# Side-chain swaps in a nanobody against a DUF192 protein

The surface covered by the binder consisted mostly of loops, which presented prolines, aromatic rings and polar side chains beside a helical stretch bearing charged residues. It belonged to the target, a DUF192 domain-containing protein from Hyphomicrobiales, and the binder was a nanobody of 113 residues.

Target sequence: MLLLLMTVISSGNPVFANADEVRILTKGGEHVFRTTVADTDDRRARGLMFRRSMAADDSMLFDFRSEQPVFFWMKNTFVPLDMIFVKSDGAIAHIHHDAVPQSETIIPSGQPVRYVLEVVAGTARRLGLVTGDRIVHPVIKP

Starting nanobody: EVQLVESGGGVVQPGGSLRLSCVASRIGFSINHPAWYRQTPGNQRDWLATIALKGTAYYADSVKGRFTVSRDNAKNTVYLQMNSLRPEDTALYYCRDEMIFYWGQGTLVTVSS

In silico complex, binder last:
Amino acid sequence: MLLLLMTVISSGNPVFANADEVRILTKGGEHVFRTTVADTDDRRARGLMFRRSMAADDSMLFDFRSEQPVFFWMKNTFVPLDMIFVKSDGAIAHIHHDAVPQSETIIPSGQPVRYVLEVVAGTARRLGLVTGDRIVHPVIKP
Amino acid sequence: EVQLVESGGGVVQPGGSLRLSCVASRIGFSINHPAWYRQTPGNQRDWLATIALKGTAYYADSVKGRFTVSRDNAKNTVYLQMNSLRPEDTALYYCRDEMIFYWGQGTLVTVSS
């Protein structure tokens, strides 16, 4: 009688939206990343600072809680990143490719956005991400 | 180390007006893209308004039409004009520029009858 509990638990997890994952919907398909949500002043300010490495499927999803102009930099950030600026409905508004490690140059969103998704530099080009592609996560309400 | 210093808070009746000011703590720091925020006890700070270097202003829906952000570059000062104040506008108000990552003390606005 070990059968159903183990099978049901395993089957149930993959079908529900998971706060630990973010999905990027492109013309070429769906791409799944592990994610950490930064939704407080302190977590957003810290971001990915001081990390020595980052897996190709890692990400951080910044939530500013409302659409607003946002400003990013690479201070104390050693991993090269792409910054994907995302509207409140989950649409990609702007992509900043190949942000330079440790740079204190300010990278503006260019328009009001609510979310920023940071991934390893080169990811956006590898996946062919364009403005208008969609980001899916439980915090994002289309 | 630079902070933006908020001032102009006080007690005002509903429907009243108040003007907040924001200045840099260090001579020589030029304010770039300052934004106003407010915070009530037990809650995170909420974004209210941003004014870009070229003067374009952005507002949260909750204050659009009632609040006006402006800047005086000759005085290196940013203002928040708050009109038609409501009891729910009672909060500690903060100013922060995108080049500054620490919060100041804030200025308290109390709207009560």

All structures and binding changes described here were computed predictions, not experimental observations. Residues are numbered sequentially along each chain, with no antibody numbering scheme.

At the start, the nanobody's three variable loops, CDR1 to CDR3, lay against target P69, F71, W73, I106 and P112. Its framework also took part, with R45 and D46 forming salt bridges to target D41 and R65, respectively. Each mutant was built from and compared with the current lead, the best design up to that point.

## Y58F

Binder Y58, in CDR2, rested on target P69 and P112. Replacing it with phenylalanine left the predicted affinity about the same, and the swap was not kept. F58 touched both prolines, suggesting that the tyrosine hydroxyl added little to what the ring supplied.

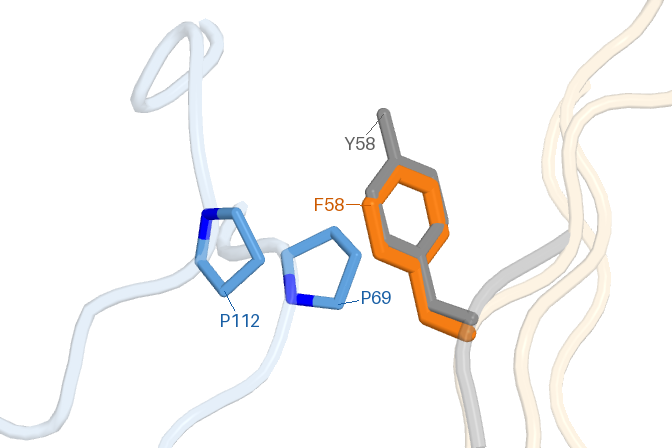
Y58F beside target P69 and P112, with the old side chain in gray, the new one in orange and target residues in blue. These views use one predicted model apiece and draw its polar contacts as dashes; the discussion ignores those that don't recur across predictions.

## E98F

Binder E98, in CDR3, lay against target F71 and I106. Of the current lead and the E98F mutant, neither was clearly the better predicted binder, so E98 stayed.

F98 additionally reached target W73, but binder M99 lost target I106 and binder F101 lost W73. The salt bridge to target D41 passed from binder R45 to R96. Gains and losses may have cancelled.

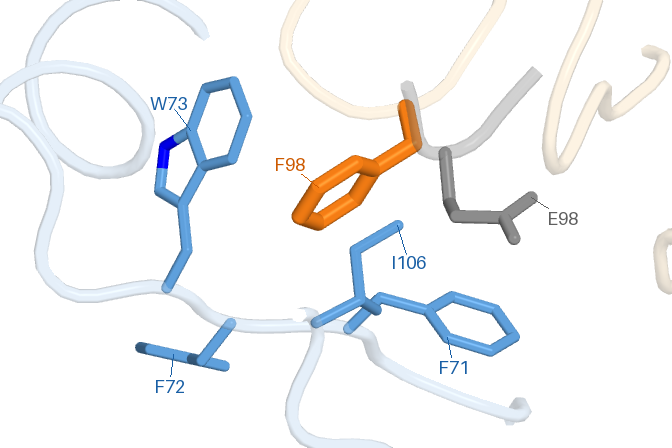
E98F with target F71, F72, W73 and I106.

## E98R

This swap reversed the charge of the same glutamate beside target F71 and I106. When it was modeled, the complex was destabilized. R98 retained only I106, and binder F101 came away from target W73. Poorer packing on the two rings plausibly accounted for the decline.

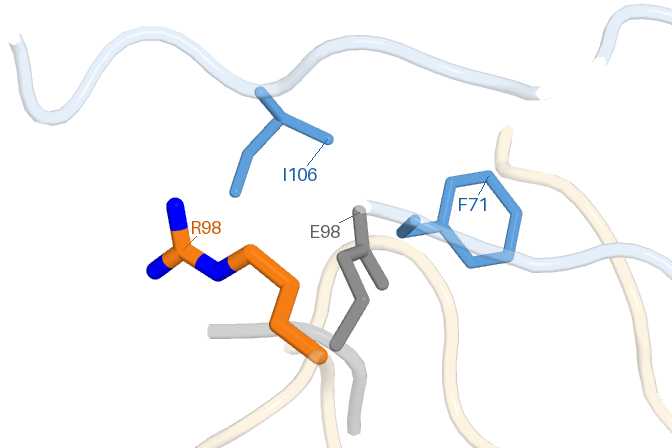
E98R with target F71 and I106.

## T50H+M99I+F101N

Binder T50, M99 and F101 touched target P69, I106 and W73, respectively. With all three replaced, predicted binding deteriorated sharply. The mutant could not be placed reliably on the target, so there were no contacts to interpret, and no single swap could be blamed.

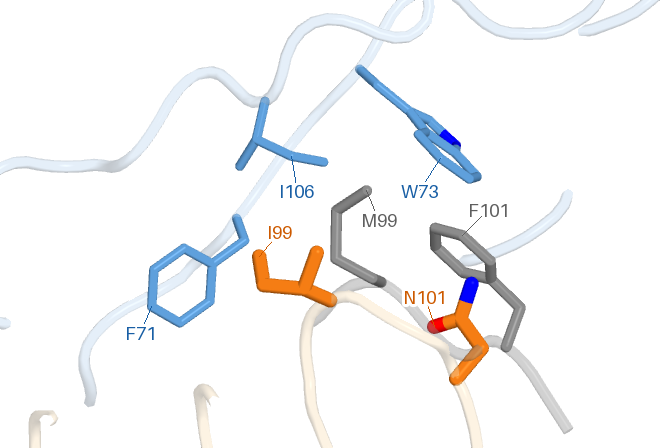
The M99I and F101N swaps with target F71, W73 and I106.

## Y58E

Glutamate replaced the binder tyrosine that lay on target P69 and P112. By prediction, this made the nanobody a far looser binder than the current lead. No dependable arrangement of the complex emerged. Proline rings pair well with aromatic faces, and a carboxylate was probably a poor substitute.

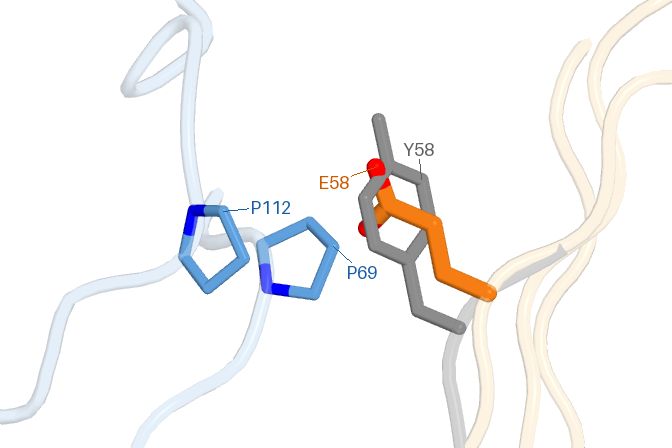
Y58E with target P69 and P112.

## T50D

Binder T50, in CDR2, sat against target P69. Introduced here, aspartate gave a severely compromised predicted affinity. The binding geometry was uncertain, but one likely cost was stripping water from a charged group next to a nonpolar proline.

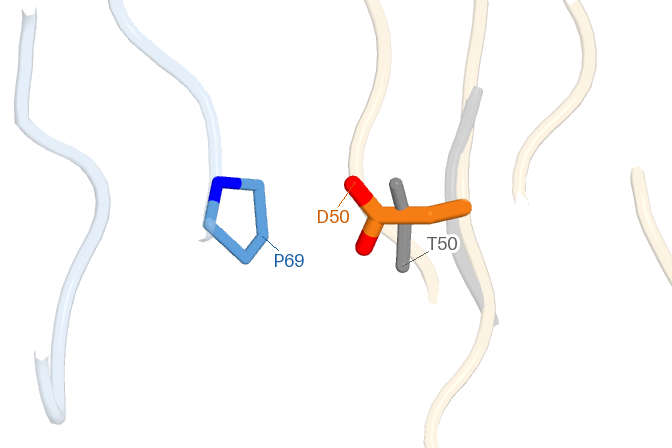
T50D, overlaid on the earlier design's pose, beside target P69.

## T50V+E98F+F101W

Before these swaps, binder T50 met target P69, binder E98 met F71 and I106, and binder F101 met W73. Of the two designs, the current lead was the better predicted binder.

On the target, V50 covered P69 and F71, F98 spread over F71, F72, W73 and I106, and W101 touched A45. However, binder D46 lost its salt bridge to target R65, and binder Y58 left target P112. These losses may have outweighed the new packing.

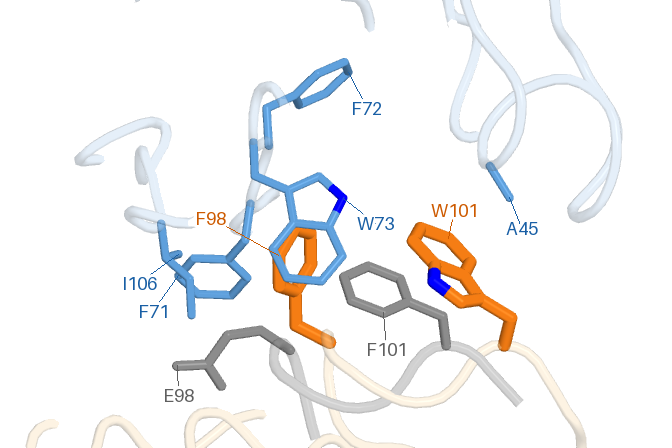
The E98F and F101W swaps with target A45, F71, F72, W73 and I106.

## F101W

Binder F101, the CDR3 neighbor of target W73, was next changed alone, still in the starting design. When F101W was modeled, the complex was stabilized, and the mutant became the current lead.

W101 also lay against target W73, so the gain may have come from a broader ring meeting the same partner. The preceding triple mutant had concealed this swap's benefit.

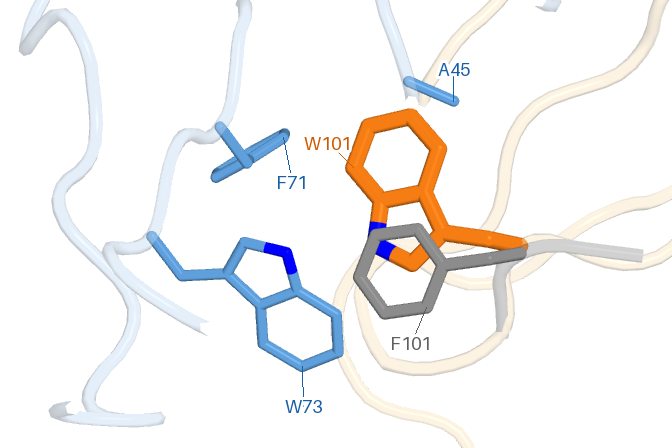
F101W with target A45, F71 and W73.

## H33P

Binder H33, in CDR1, touched target F71. With proline in its place, predicted binding improved, and H33P joined F101W in the current lead.

P33 kept the F71 contact, while binder T50 and L53 also reached that ring and L53 gained target I106. The compact, rigid proline may have let CDR2 settle closer, an example of a swap acting through its neighbors.

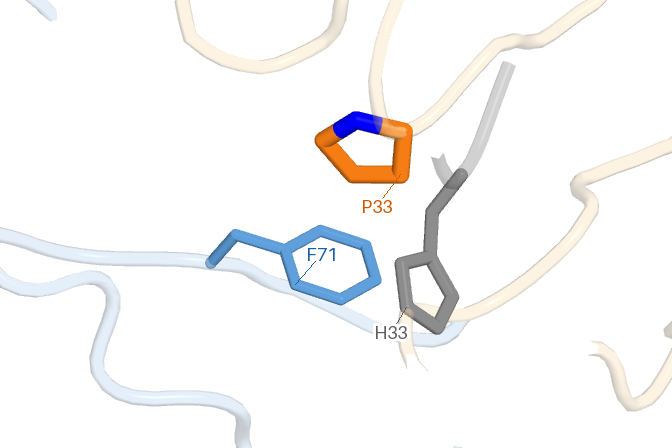
H33P beside target F71.

## Y58W

This swap enlarged the binder ring resting on target P69 and P112. It made the nanobody a much looser predicted binder than the current lead. W58 still touched both prolines, but binder L53 lost target F71, I106 and P108. Accommodating the bulkier ring probably displaced another part of CDR2.

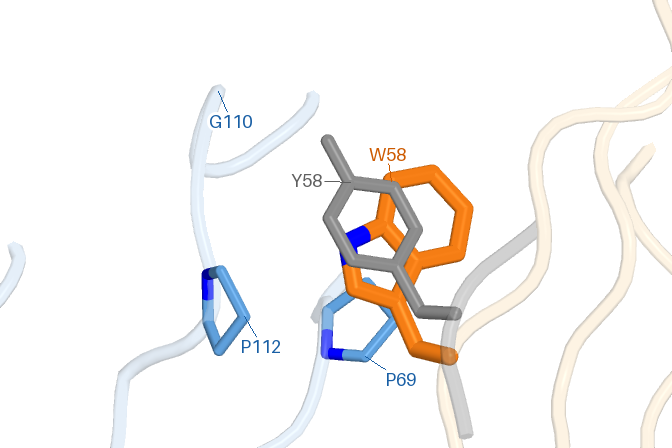
Y58W with target P69, G110 and P112.

## M99L

In the current lead, binder M99 stretched from CDR3 across target F71, F72, W73 and I106. Introducing leucine compromised the predicted affinity. L99 reached only I106, and binder L53 lost target P108. In this setting, the shorter, branched side chain seemed less able to follow the surface than flexible methionine.

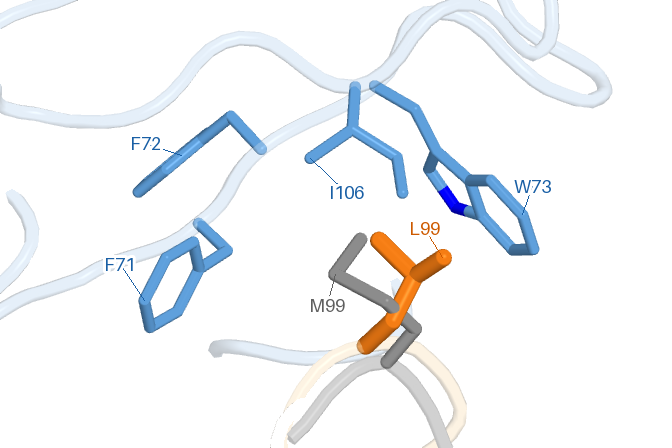
M99L with target F71, F72, W73 and I106.

## T50V+Y58M+W101H

Binder T50 touched target P69 and F71, and binder Y58 touched P69 and P112. Binder W101 by now lay against target D41, R44, A45 and F64. Between the current lead and this mutant, the lead was by far the better predicted binder.

V50 and M58 kept their partners, with M58 adding target Q111, but H101 held only A45. Binder Q44 also lost target R65, and binder L53 lost F71 and P108. Reduced packing was a plausible cause, although the swaps' effects could not be separated.

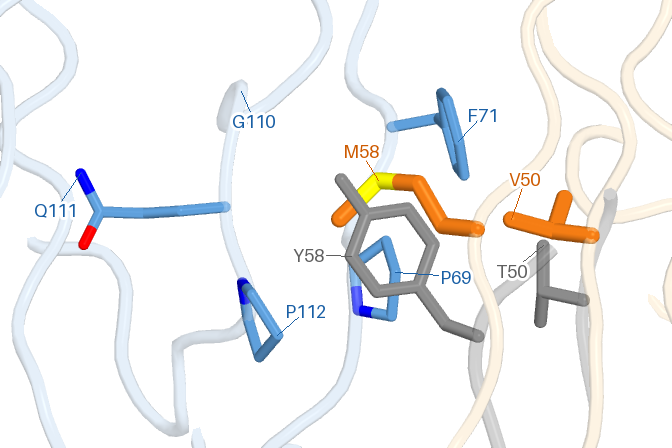
The Y58M and T50V swaps with target P69, F71, G110, Q111 and P112.

## P33Y+Y58K+R96S

Binder P33 met target F71, binder Y58 met P69 and P112, and binder R96, in CDR3, only grazed D41. When the three swaps were modeled, the complex was greatly destabilized. No trustworthy placement was found. Another charge at position 58 recalled Y58E, but either accompanying swap could have contributed.

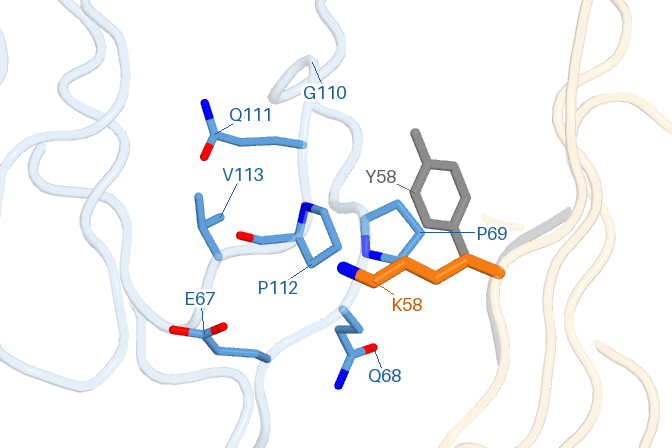
Y58K, overlaid on the earlier design's pose, near target residues including Q68, P69 and P112.

## M99L+I100Y+W101Y

Three consecutive CDR3 residues changed together. Binder M99 had covered target F71, F72, W73 and I106, binder I100 had no consistent partner, and binder W101 had covered D41, R44, A45 and F64. Predicted binding improved, and all three swaps entered the current lead.

L99 touched target F71, W73 and I106, while Y101 kept target D41, R44 and A45. Y100 lay against target W73 and hydrogen-bonded to K75. Against these contacts, binder L53 lost target F71 and P108, and binder R96 approached the similarly charged target R44.

Bringing position 100 into the interface was an attractive explanation, but I100Y was never tested alone. Since M99L had been unfavorable by itself, its companions apparently offset or removed its cost.

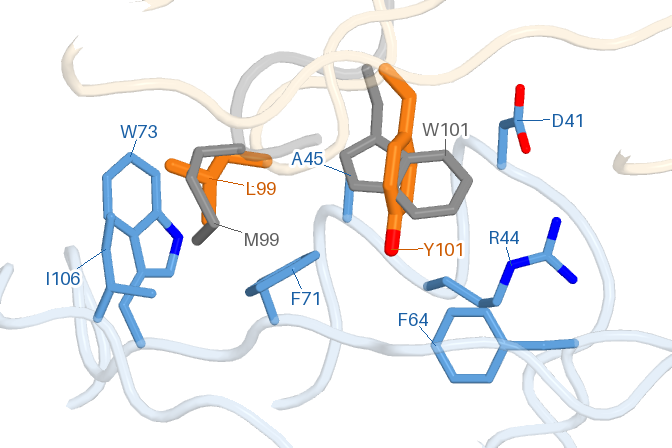
The M99L and W101Y swaps with target D41, R44, A45, F64, F71, W73 and I106.

## I31L

Binder I31, in CDR1, only brushed target I106. Leucine was predicted to make the nanobody neither tighter nor looser, and was not adopted. L31 made equally marginal contact, so the altered branching probably had little to act on.

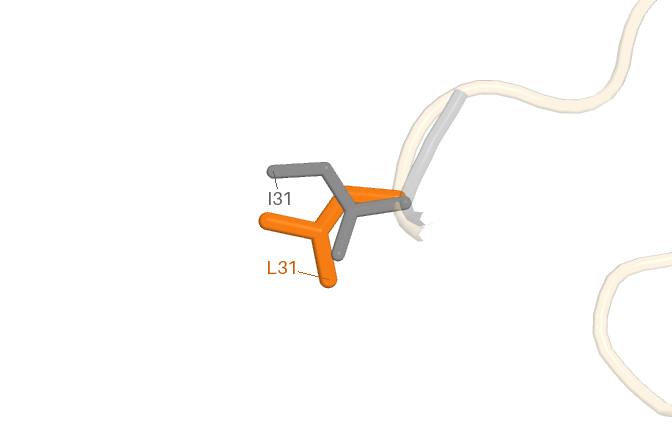
I31L, with no target residue near enough to be drawn.

## I31W

Tryptophan then replaced the same isoleucine at the fringe of target I106. Predicted affinity was essentially conserved, and I31 stayed. Even this large ring scarcely reached I106, suggesting that the position lay at the edge of the interface.

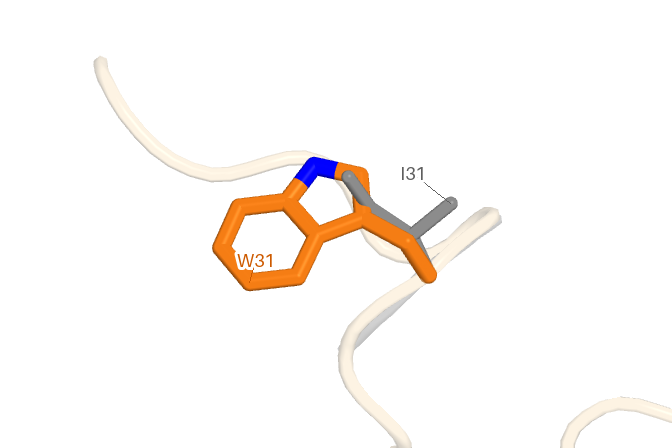
I31W, with no target residue close enough to appear.

## E98Y

Binder E98 now touched only target F71. Of the current lead and the E98Y mutant, the lead was predicted to bind far better.

Y98 contacted target F64 and F71 and hydrogen-bonded to Q68 and the backbone of P69, while binder Y100 lost its hydrogen bond to target K75. That loss may have mattered, but the contacts did not explain so large a decline.

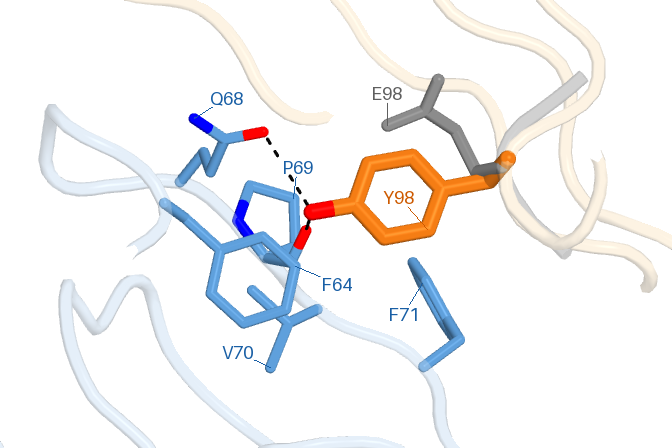
E98Y with target F64, Q68, P69, V70 and F71.

## A52L+Y100H+Y101F

Binder A52, in CDR2, touched target F71. Binder Y100 engaged target W73 and K75, and binder Y101 lay on D41, R44 and A45. When these swaps were modeled, the complex was strongly destabilized.

L52 kept target F71 and F101 added target F64, whereas H100 retained target W73 without the bond to K75. The missing bond or crowding at position 52 might have been responsible, but neither was isolated.

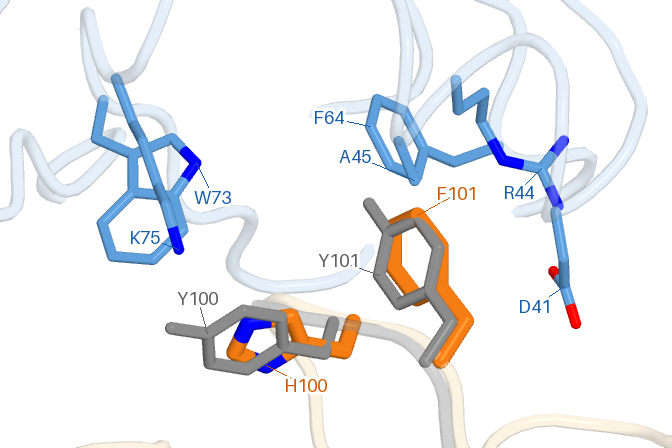
The Y101F and Y100H swaps with target D41, R44, A45, F64, W73 and K75.

## H33P+M99L+I100Y+F101Y

The best design overall carried these four swaps, with position 101 having passed through tryptophan. It was predicted to bind far better than the starting nanobody, and its interface was modeled with confidence.

Final nanobody: EVQLVESGGGVVQPGGSLRLSCVASRIGFSINPPAWYRQTPGNQRDWLATIALKGTAYYADSVKGRFTVSRDNAKNTVYLQMNSLRPEDTALYYCRDELYYYWGQGTLVTVSS

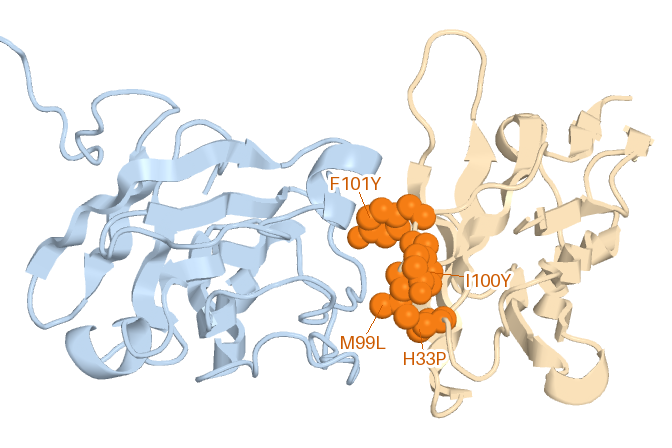
The final complex, with the target in pale blue, the binder in pale orange and side chains that differ from the start as orange spheres.

## What the predictions favored

The predictions favored a close nonpolar fit around target F71, W73 and I106, supplied by compact binder residues P33, T50 and A52 together with L53 and L99. Leucine at 99 was favored only in company with two binder tyrosines: Y100, which joined target W73 and K75, and Y101, which covered the helical patch. At binder position 58, tyrosine or phenylalanine suited target P69 and P112.

Polar contacts completed the modeled interface, although their individual contributions were untested. Binder Q44, R45 and D46 held target R65, binder R96 and W103 held target D41, and binder Y37 hydrogen-bonded to target Q68, against which binder W47 also rested.

The predictions argued against aspartate at binder position 50, glutamate or tryptophan at 58, and arginine or tyrosine at 98, where nothing tried surpassed glutamate. Swaps at 31 offered no gain. Larger side chains and added contacts were no guarantee of tighter predicted binding, particularly when contacts elsewhere were lost.